The target was a DUF1934 domain-containing protein from Paenibacillus.

Target sequence: MNEKRRVLIALESKQDGGAKTVQTFRGQFYPKDRSVYVRYDEDDELHGTVRTLLRWTPGELSLTRRGGVESEQTFAAGSRRPGRYRSPHLSFPLETETTELTAEQGGCGLPLTLQWSYTLHIGQQESSRFQLRLHIREDNS

Starting minibinder sequence: ESIDISNFSPKALEKLAFVINQMMYNKGGKEALEAAAKEALSQFEDKDSEDYQALDKIIRLLLARFN

Computed backbone of the complex, before any changes:
Amino acid sequence: MNEKRRVLIALESKQDGGAKTVQTFRGQFYPKDRSVYVRYDEDDELHGTVRTLLRWTPGELSLTRRGGVESEQTFAAGSRRPGRYRSPHLSFPLETETTELTAEQGGCGLPLTLQWSYTLHIGQQESSRFQLRLHIREDNS
Amino acid sequence: ESIDISNFSPKALEKLAFVINQMMYNKGGKEALEAAAKEALSQFEDKDSEDYQALDKIIRLLLARFN
Repeated sequence: MNEKRRVLIALESKQDGGAKTVQTFRGQFYPKDRSVYVRYDEDDELHGTVRTLLRWTPGELSLTRRGGVESEQTFAAGSRRPGRYRSPHLSFPLETETTELTAEQGGCGLPLTLQWSYTLHIGQQESSRFQLRLHIREDNS
Repeated sequence: ESIDISNFSPKALEKLAFVINQMMYNKGGKEALEAAAKEALSQFEDKDSEDYQALDKIIRLLLARFN
């Protein structure tokens, strides 16, 4: 069993036609035989602390949020996967349709770069396309 | 208490999806998220319509401040 490792996480996001944003987090990386788990907290001025658990296996990425906002989303290239959004006053299903998901991983498991593109579906309506890049590297500080 | 979105118009659902994506992944700060919400609501001419008022209420709940 591999031990957990402290990591720095950079999340880049871009909507079609929009500006790129970058957020950074500190978190923990839990390697397993065929999967990776990453856990980090973000402070959201609107919703307080939200804890994210990321699970990645080749071909599939899931993000689970808990706290003032809760959500579950699964991204798999070429597929439309069910999910959910939940807050104290609002709960509804959502789906993600992912067009691509790529990964580059170092020989010791880090750095890990994940890139994916998706649209969000609520009912019969879809959003514009979002492009996300997640870069995870060892925190040696 | 959960709010039921099943009766939302296609336009209202599209704008909700836009704001949700901004909130979850493209935060740009509180000011940017509030601007996205304002833009979404600006696409409705009738502010007295049930469609506008339902969307406005949901957006307010999504943007609710923690004290």

Every structure and binding outcome described here was computed, and none was measured experimentally.

The first round tested A64V in helix 3 of the binder, where alanine grazed target L46. Predicted binding after A64V was about the same as that of the parent, the best design so far, and the change was dropped. The valine only brushed target H89, which suggested a position at the margin of the interface.

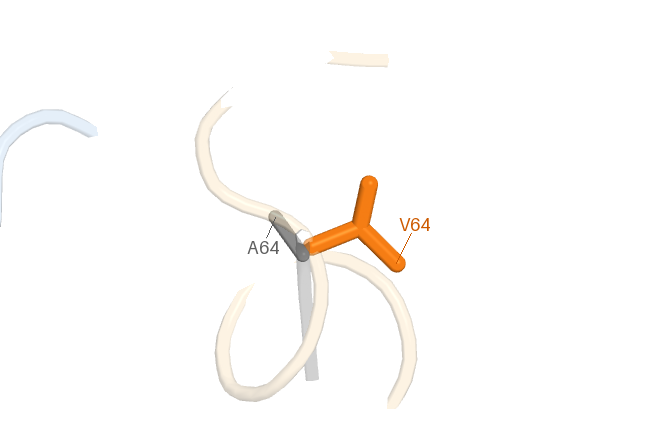
A64V is shown with the old side chain in gray and the new one in orange; target residues, blue in these close-ups, were too distant to be drawn here. The close-ups each come from a single predicted structure, whose polar contacts are dashed; the discussion ignores those that don't recur across predictions.

Round 2 introduced E1Y at the binder's N-terminus, where glutamate lay in faint contact with target H89. The predicted consequence was that binding held, and the parent stayed. The tyrosine rested against H89 and formed a main-chain hydrogen bond with target S91, but contacts at a potentially mobile chain end may have counted for little.

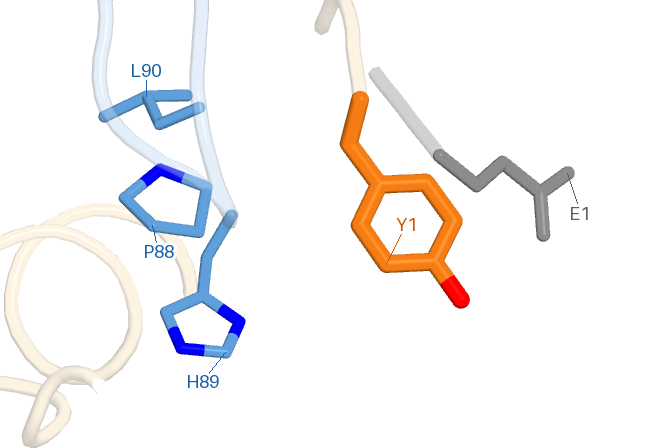
E1Y is shown with target P88, H89 and L90.

Round 3 made N21V in helix 1. The asparagine had hydrogen-bonded to target Y118 and S127 while packing against L120 and F130. The change lowered predicted affinity and was rejected. The variant could not be placed reliably on the target. Valine has no polar group and branches close to the backbone, so it probably could not replace the asparagine's reach or hydrogen bonds.

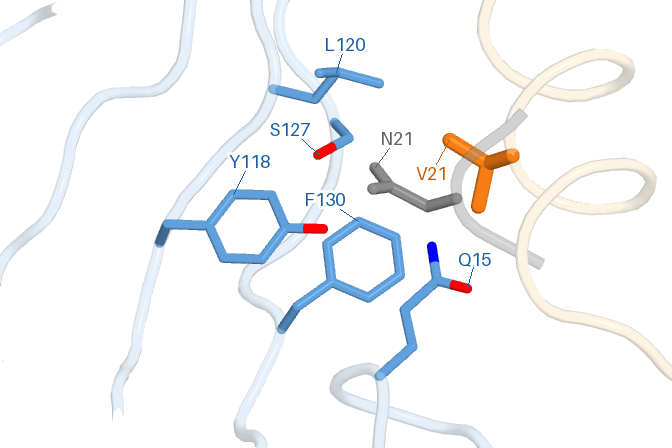
N21V is shown with target Q15, Y118, L120, S127 and F130.

Round 4 combined L61F, L62R, L63F and F66K in helix 3. Binder L61 had packed against target H89, and binder L63 against L46. Binder L62 had contacted target Y85, L90 and, through its backbone, H47, while F66 lay against H47 and G68. Modelled binding by the variant resembled that of the parent, which was retained. Both new phenylalanines kept their predecessors' partners, the arginine formed a salt bridge with target D44, and the lysine only skimmed L46. The new polar contacts may have offset lost hydrophobic packing.

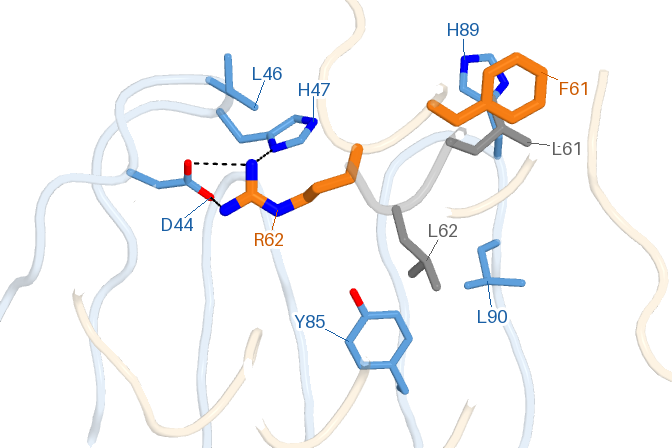
L62R and L61F are shown with target D44, L46, H47, Y85, H89 and L90.

Round 5 paired P10N and M24T in helix 1, where the proline had touched target Q125 and the methionine target Q73. After these changes, the binder showed a predicted loss in affinity, and neither was kept. No dependable binding arrangement emerged. Threonine may have been too short to stand in for methionine, or the proline may have helped set the start of the helix.

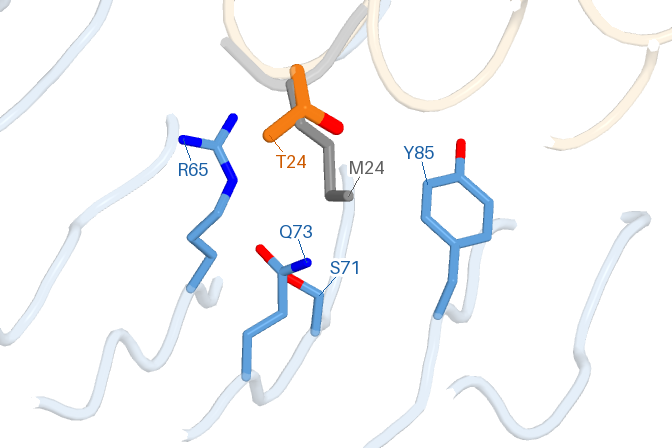
M24T is shown with target R65, S71, Q73 and Y85.

Round 6 tested N21H, replacing the binder asparagine that bonded to target Y118 and S127. Binding under N21H was predicted to be improved, and the variant became the parent. Histidine kept the hydrogen bond to Y118, bonded to target S13 in place of S127, and packed against Y118, F130 and L132. Its ring, at once polar and aromatic, plausibly suited this patch of target strands, where hydroxyl groups sat among hydrophobic side chains.

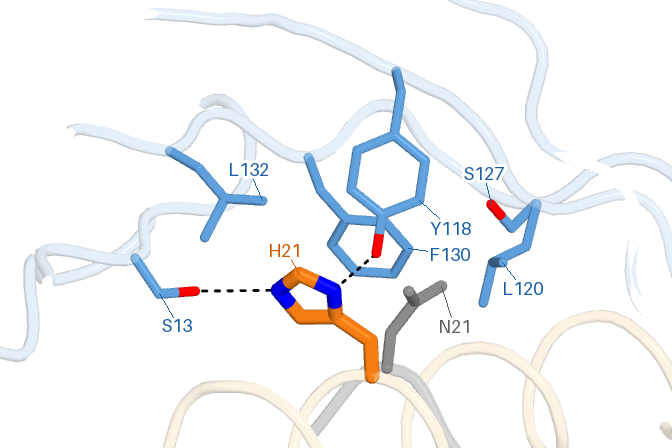
N21H is shown with target S13, Y118, L120, S127, F130 and L132.

Round 7 placed G28Q in the loop after helix 1, where glycine had no lasting contact with the target. Computed binding after G28Q was essentially the same, so the glycine remained. The glutamine only grazed target T21, V22 and Q23, apparently too lightly to matter.

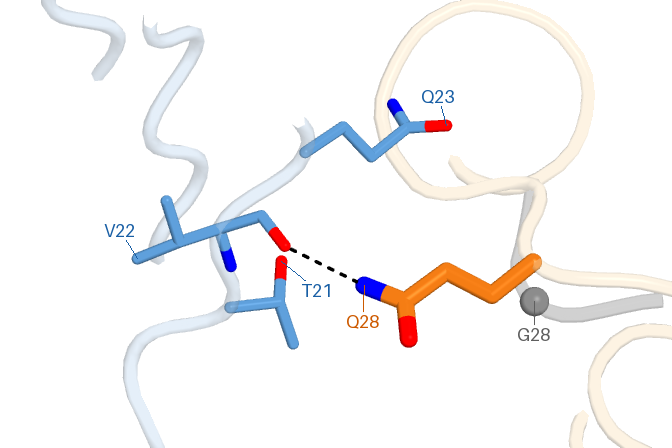
G28Q is shown with target T21, V22 and Q23.

Round 8 combined H21I and L61H. Binder H21 had bonded to target S13 and Y118, and L61 had rested on target H89. The predicted consequence was that binding worsened sharply, and both changes were discarded. The position of the variant on the target was uncertain. Isoleucine, like the earlier valine, was branched and unable to form side-chain hydrogen bonds, making it the likelier cause, although L61H could have contributed.

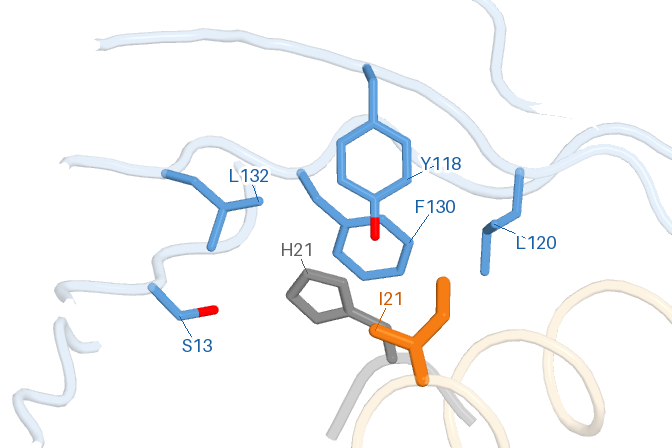
H21I, with the variant laid onto the earlier design's pose, is shown with target S13, Y118, L120, F130 and L132.

Round 9 made L13K and Q22H in helix 1. The leucine had packed against target Q125, whereas the glutamine had no stable partner in this parent. Together the changes raised predicted affinity, and both were carried forward. The lysine lay against target I122 as well as Q125, while the histidine found no steady contact. The binder's E1 and I3 also gained backbone hydrogen bonds to target H89. Lysine's long aliphatic stem may have covered I122 while leaving its charge in solvent, but neither change was tested alone.

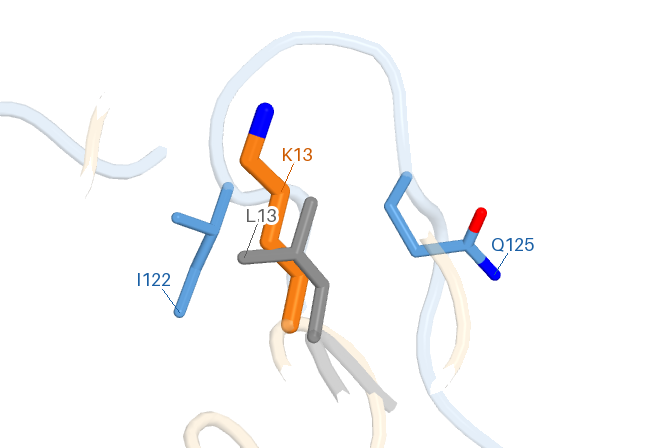
L13K is shown with target I122 and Q125.

Round 10 brought together A17R, N26D, L61I and F66E. Binder A17 had sat against target L120 and I122, N26 had brushed Q23, L61 had touched H89, and F66 had covered L46 and H47. Predicted binding by the variant trailed far behind that of the parent, and the set was rejected. The arginine bonded to the backbone of target L120 and I122, the aspartate bonded to target S13 and T21, and the isoleucine packed against H89 and L90. However, the glutamate made no lasting contact, and the binder's N-terminal hydrogen bonds to H89 disappeared. Crowding at position 17 or the lost aromatic packing at 66 may have outweighed the new bonds.

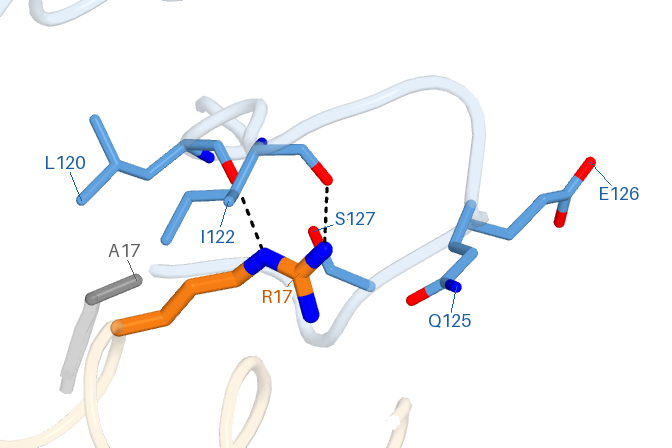
A17R is shown with target L120, I122, Q125, E126 and S127.

Round 11 tested I58E in helix 3, where isoleucine packed against target L90. After I58E, the binder was predicted to lose affinity relative to the parent, so the isoleucine stayed. The glutamate still touched L90 and added a hydrogen bond to target S87. That bond probably did not repay the cost of placing a charge against a hydrophobic side chain.

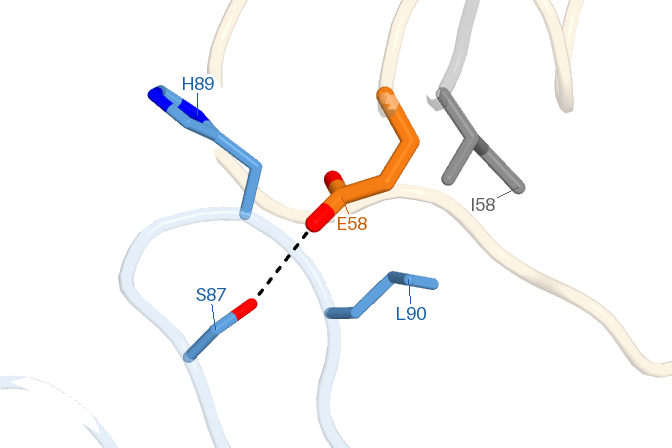
I58E is shown with target S87, H89 and L90.

Round 12 paired S2M near the N-terminus with G29T in the loop after helix 1. The serine had only skimmed target H89, and the glycine had no consistent contact. Modelled binding under the pair was improved, and this variant became the parent. The methionine spread across target H89, L90 and S91, whereas the threonine gained no steady partner. The added packing was the more direct explanation, though an effect of threonine on the loop could not be excluded.

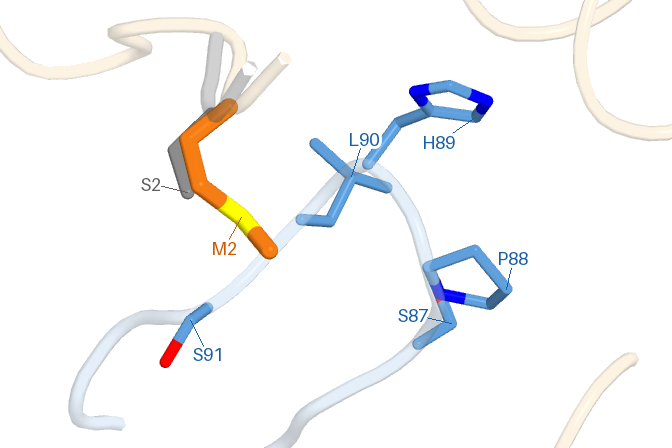
S2M is shown with target S87, P88, H89, L90 and S91.

Round 13 made N26K in the binder loop, where asparagine now hydrogen-bonded to target S13 and T21. Predicted binding after N26K was much the same, and the change was not adopted. The lysine leaned against S13 without either hydrogen bond, suggesting that those bonds contributed little overall.

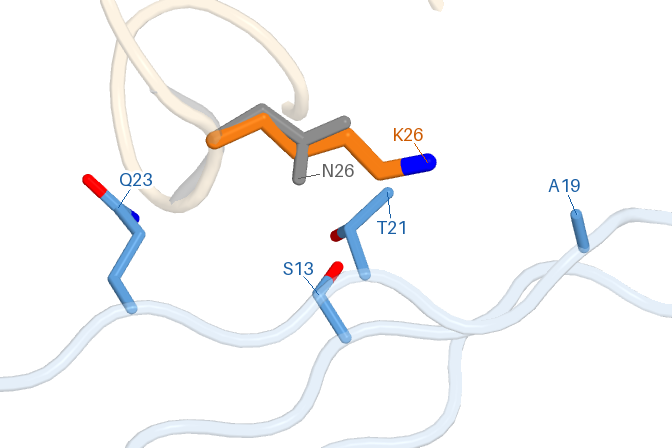
N26K is shown with target S13, A19, T21 and Q23.

Round 14 combined I5V and F66N, near opposite ends of the binder. The isoleucine had packed against target F92, and the phenylalanine against E45 and L46. The computed consequence was that binding worsened, leaving the parent in place. Valine still reached F92, and the asparagine bonded to the backbone of target L46, H47 and G68. Meanwhile, binder E1, M2 and I3 lost interactions with target H89. As in round 10, a polar residue at 66 coincided with a loosened N-terminus, which may have explained the decline, but other changes were present both times.

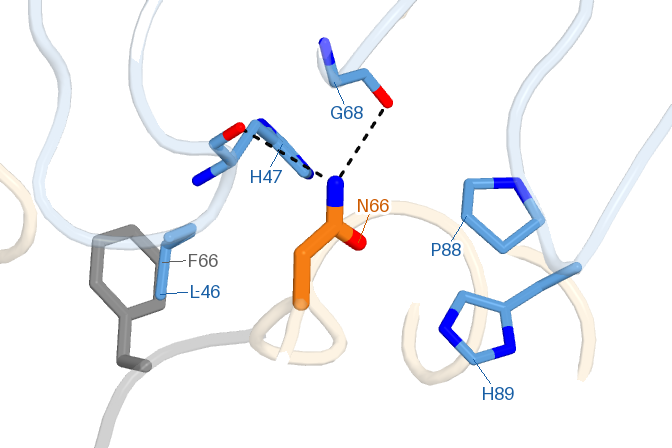
F66N, with the old binder laid onto the new pose, is shown with target L46, H47, G68, P88 and H89.

Round 15 tested K27P in the loop and A36V in helix 2. The lysine had rested on target Q23, and the alanine had no regular target contact. The changes left predicted affinity about unchanged, and the parent was kept. Proline packed against target T21 and Q23, while valine remained outside the interface, so the lysine's charge appeared dispensable.

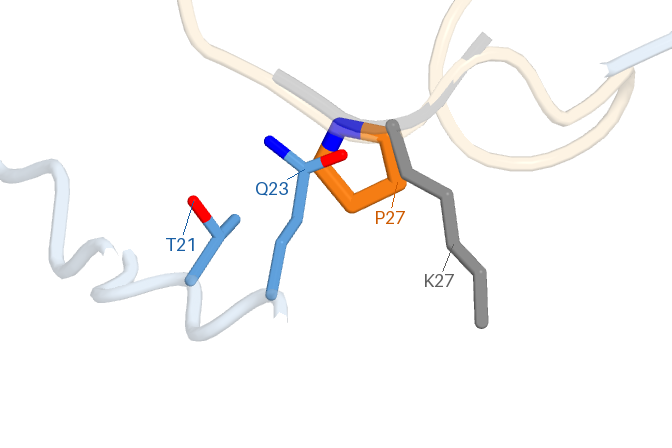
K27P is shown with target T21 and Q23.

Round 16 made P10D and M24W in helix 1. The proline had grazed target Q125, while the methionine had packed against Q73 and Y85 and bonded through its backbone to target R65. Modelled binding by the variant fell well short of the parent's, and it was discarded. The aspartate touched Q125. The tryptophan lay against target R65, S71 and Y85, but the Q73 contact and backbone bond were gone, as was the bond from binder M23 to target H47. A bulky, rigid ring may have fitted poorly where methionine could flex. As in round 5, however, P10 had also been replaced and might have been responsible.

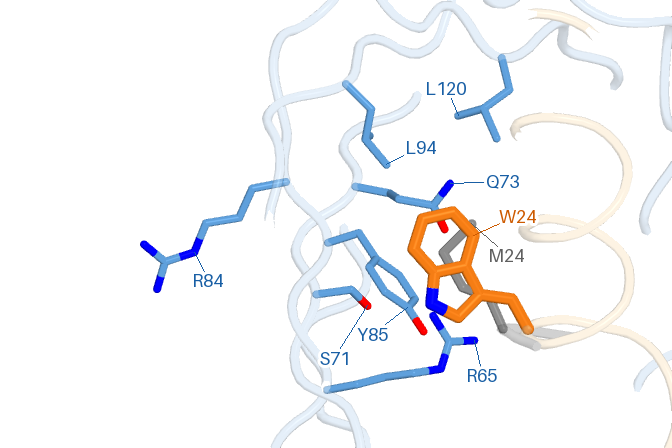
M24W is shown with target R65, S71, Q73, R84, Y85, L94 and L120.

Round 17 combined F18K and N26S with K27P and A36V. Binder F18 had packed against target Q15, N26 had bonded to target S13 and T21, K27 had touched Q23, and A36 had no steady partner. After these changes, the binder showed a predicted gain in affinity, and all four passed into the new parent. K18 kept the Q15 packing and added a backbone hydrogen bond to it. S26 made only glancing contacts, P27 lay against target T21 and Q23, V36 stayed clear, and binder Y25 gained contact with target L11. Since K27P and A36V had been neutral on the same parent, the gain probably required F18K, N26S or both. Lysine may have suited the polar Q15, or the smaller serine may have let Y25 settle.

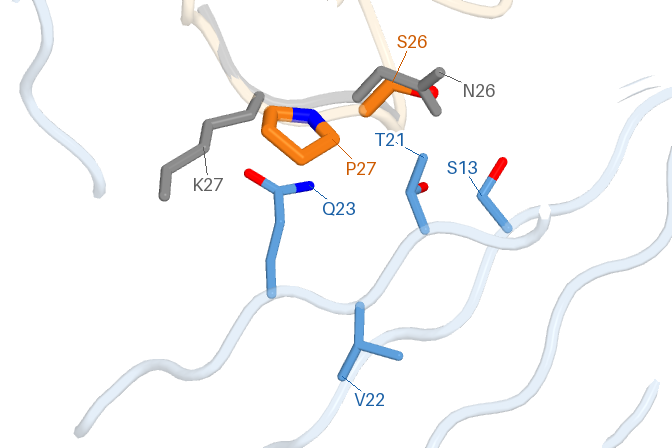
N26S and K27P are shown with target S13, T21, V22 and Q23.

Round 18 introduced I20A, Y25S, L61M and R65V. In helix 1, I20 had packed against target Y85 and F92, while Y25 had contacted target L11, L63 and L132 and bonded to Q73 and Q23. In helix 3, L61 had touched target H89, and R65 had packed against and bonded to target L46. Binding under these changes was predicted to be severely impaired, and none was retained. Methionine preserved the H89 contact, but the alanine, serine and valine scarcely reached the target. Hollowing out the hydrophobic contacts at 20 and 25 was a likely cause, though the effects were not separated.

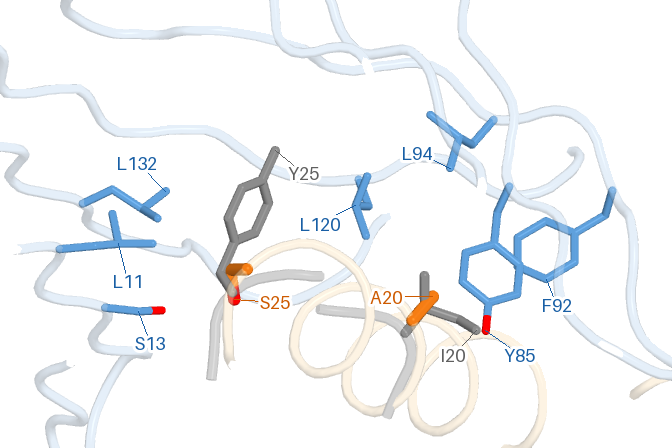
Y25S and I20A are shown with target L11, S13, Y85, F92, L94, L120 and L132.

Round 19 tested E14L, H21K, M23Y and L62Q. Binder E14 had brushed target Q125, S127 and S128, and L62 had brushed L46. Binder H21 had bonded to target S13 and Y118, while M23 had packed against L46 and Y85. Predicted binding after these changes was much weaker, and the parent stood. The leucine touched target S128, the tyrosine kept the methionine's partners, and the glutamine bonded to the backbone of P88. The lysine bonded to target T21 but no longer engaged S13, Y118 or L132. Losing the histidine's fit plausibly mattered most, in keeping with earlier results at that position, although the other changes may have shared responsibility.

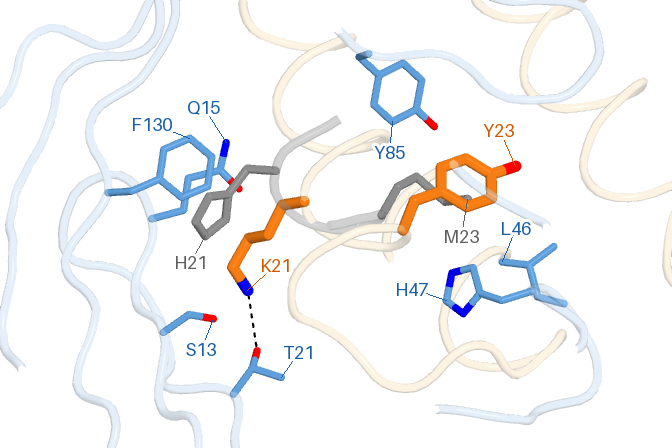
H21K and M23Y are shown with target S13, Q15, T21, L46, H47, Y85 and F130.

The best design overall came from round 17 and carried S2M, L13K, F18K, N21H, Q22H, N26S, K27P, G29T and A36V. Its interface was modelled with confidence, and it was predicted to bind far better than the starting design.

Final sequence: EMIDISNFSPKAKEKLAKVIHHMMYSPGTKEALEAVAKEALSQFEDKDSEDYQALDKIIRLLLARFN

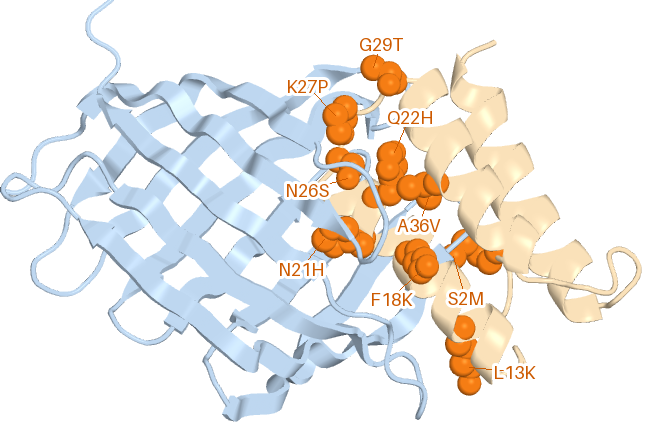
The whole final complex is shown with the target in pale blue, the binder in pale orange and the side chains that differ from the start as orange spheres.

Taken together, the predictions favored a binder whose first helix carried the interface across the target's strands. The clearest preference was for histidine at binder position 21, bonding to target S13 and Y118 while packing against F130 and L132. Around it, the favored designs kept a small A17 against target L120, a hydrophobic I20 against Y85 and F92, a flexible M24 near Q73 and Y85, and an aromatic Y25 reaching L11, L63 and L132. Lysines at 13 and 18 were compatible with the margins near target I122, Q125 and Q15. Apart from position 21, these preferences rested on combined changes.

Beyond that helix, the predictions favored hydrophobic M2 and I58 against target L90, N-terminal backbone bonds to H89, and F66 beside L46, while binder positions 26 to 28 tolerated varied side chains. They disfavored valine at 21 and a negative charge at 58 and, less certainly, isoleucine or lysine at 21, arginine at 17, small residues at 20 and 25, and replacement of the P10 and M24 pair. New hydrogen bonds gave little predicted benefit when they came at the expense of hydrophobic packing or the hold on target H89.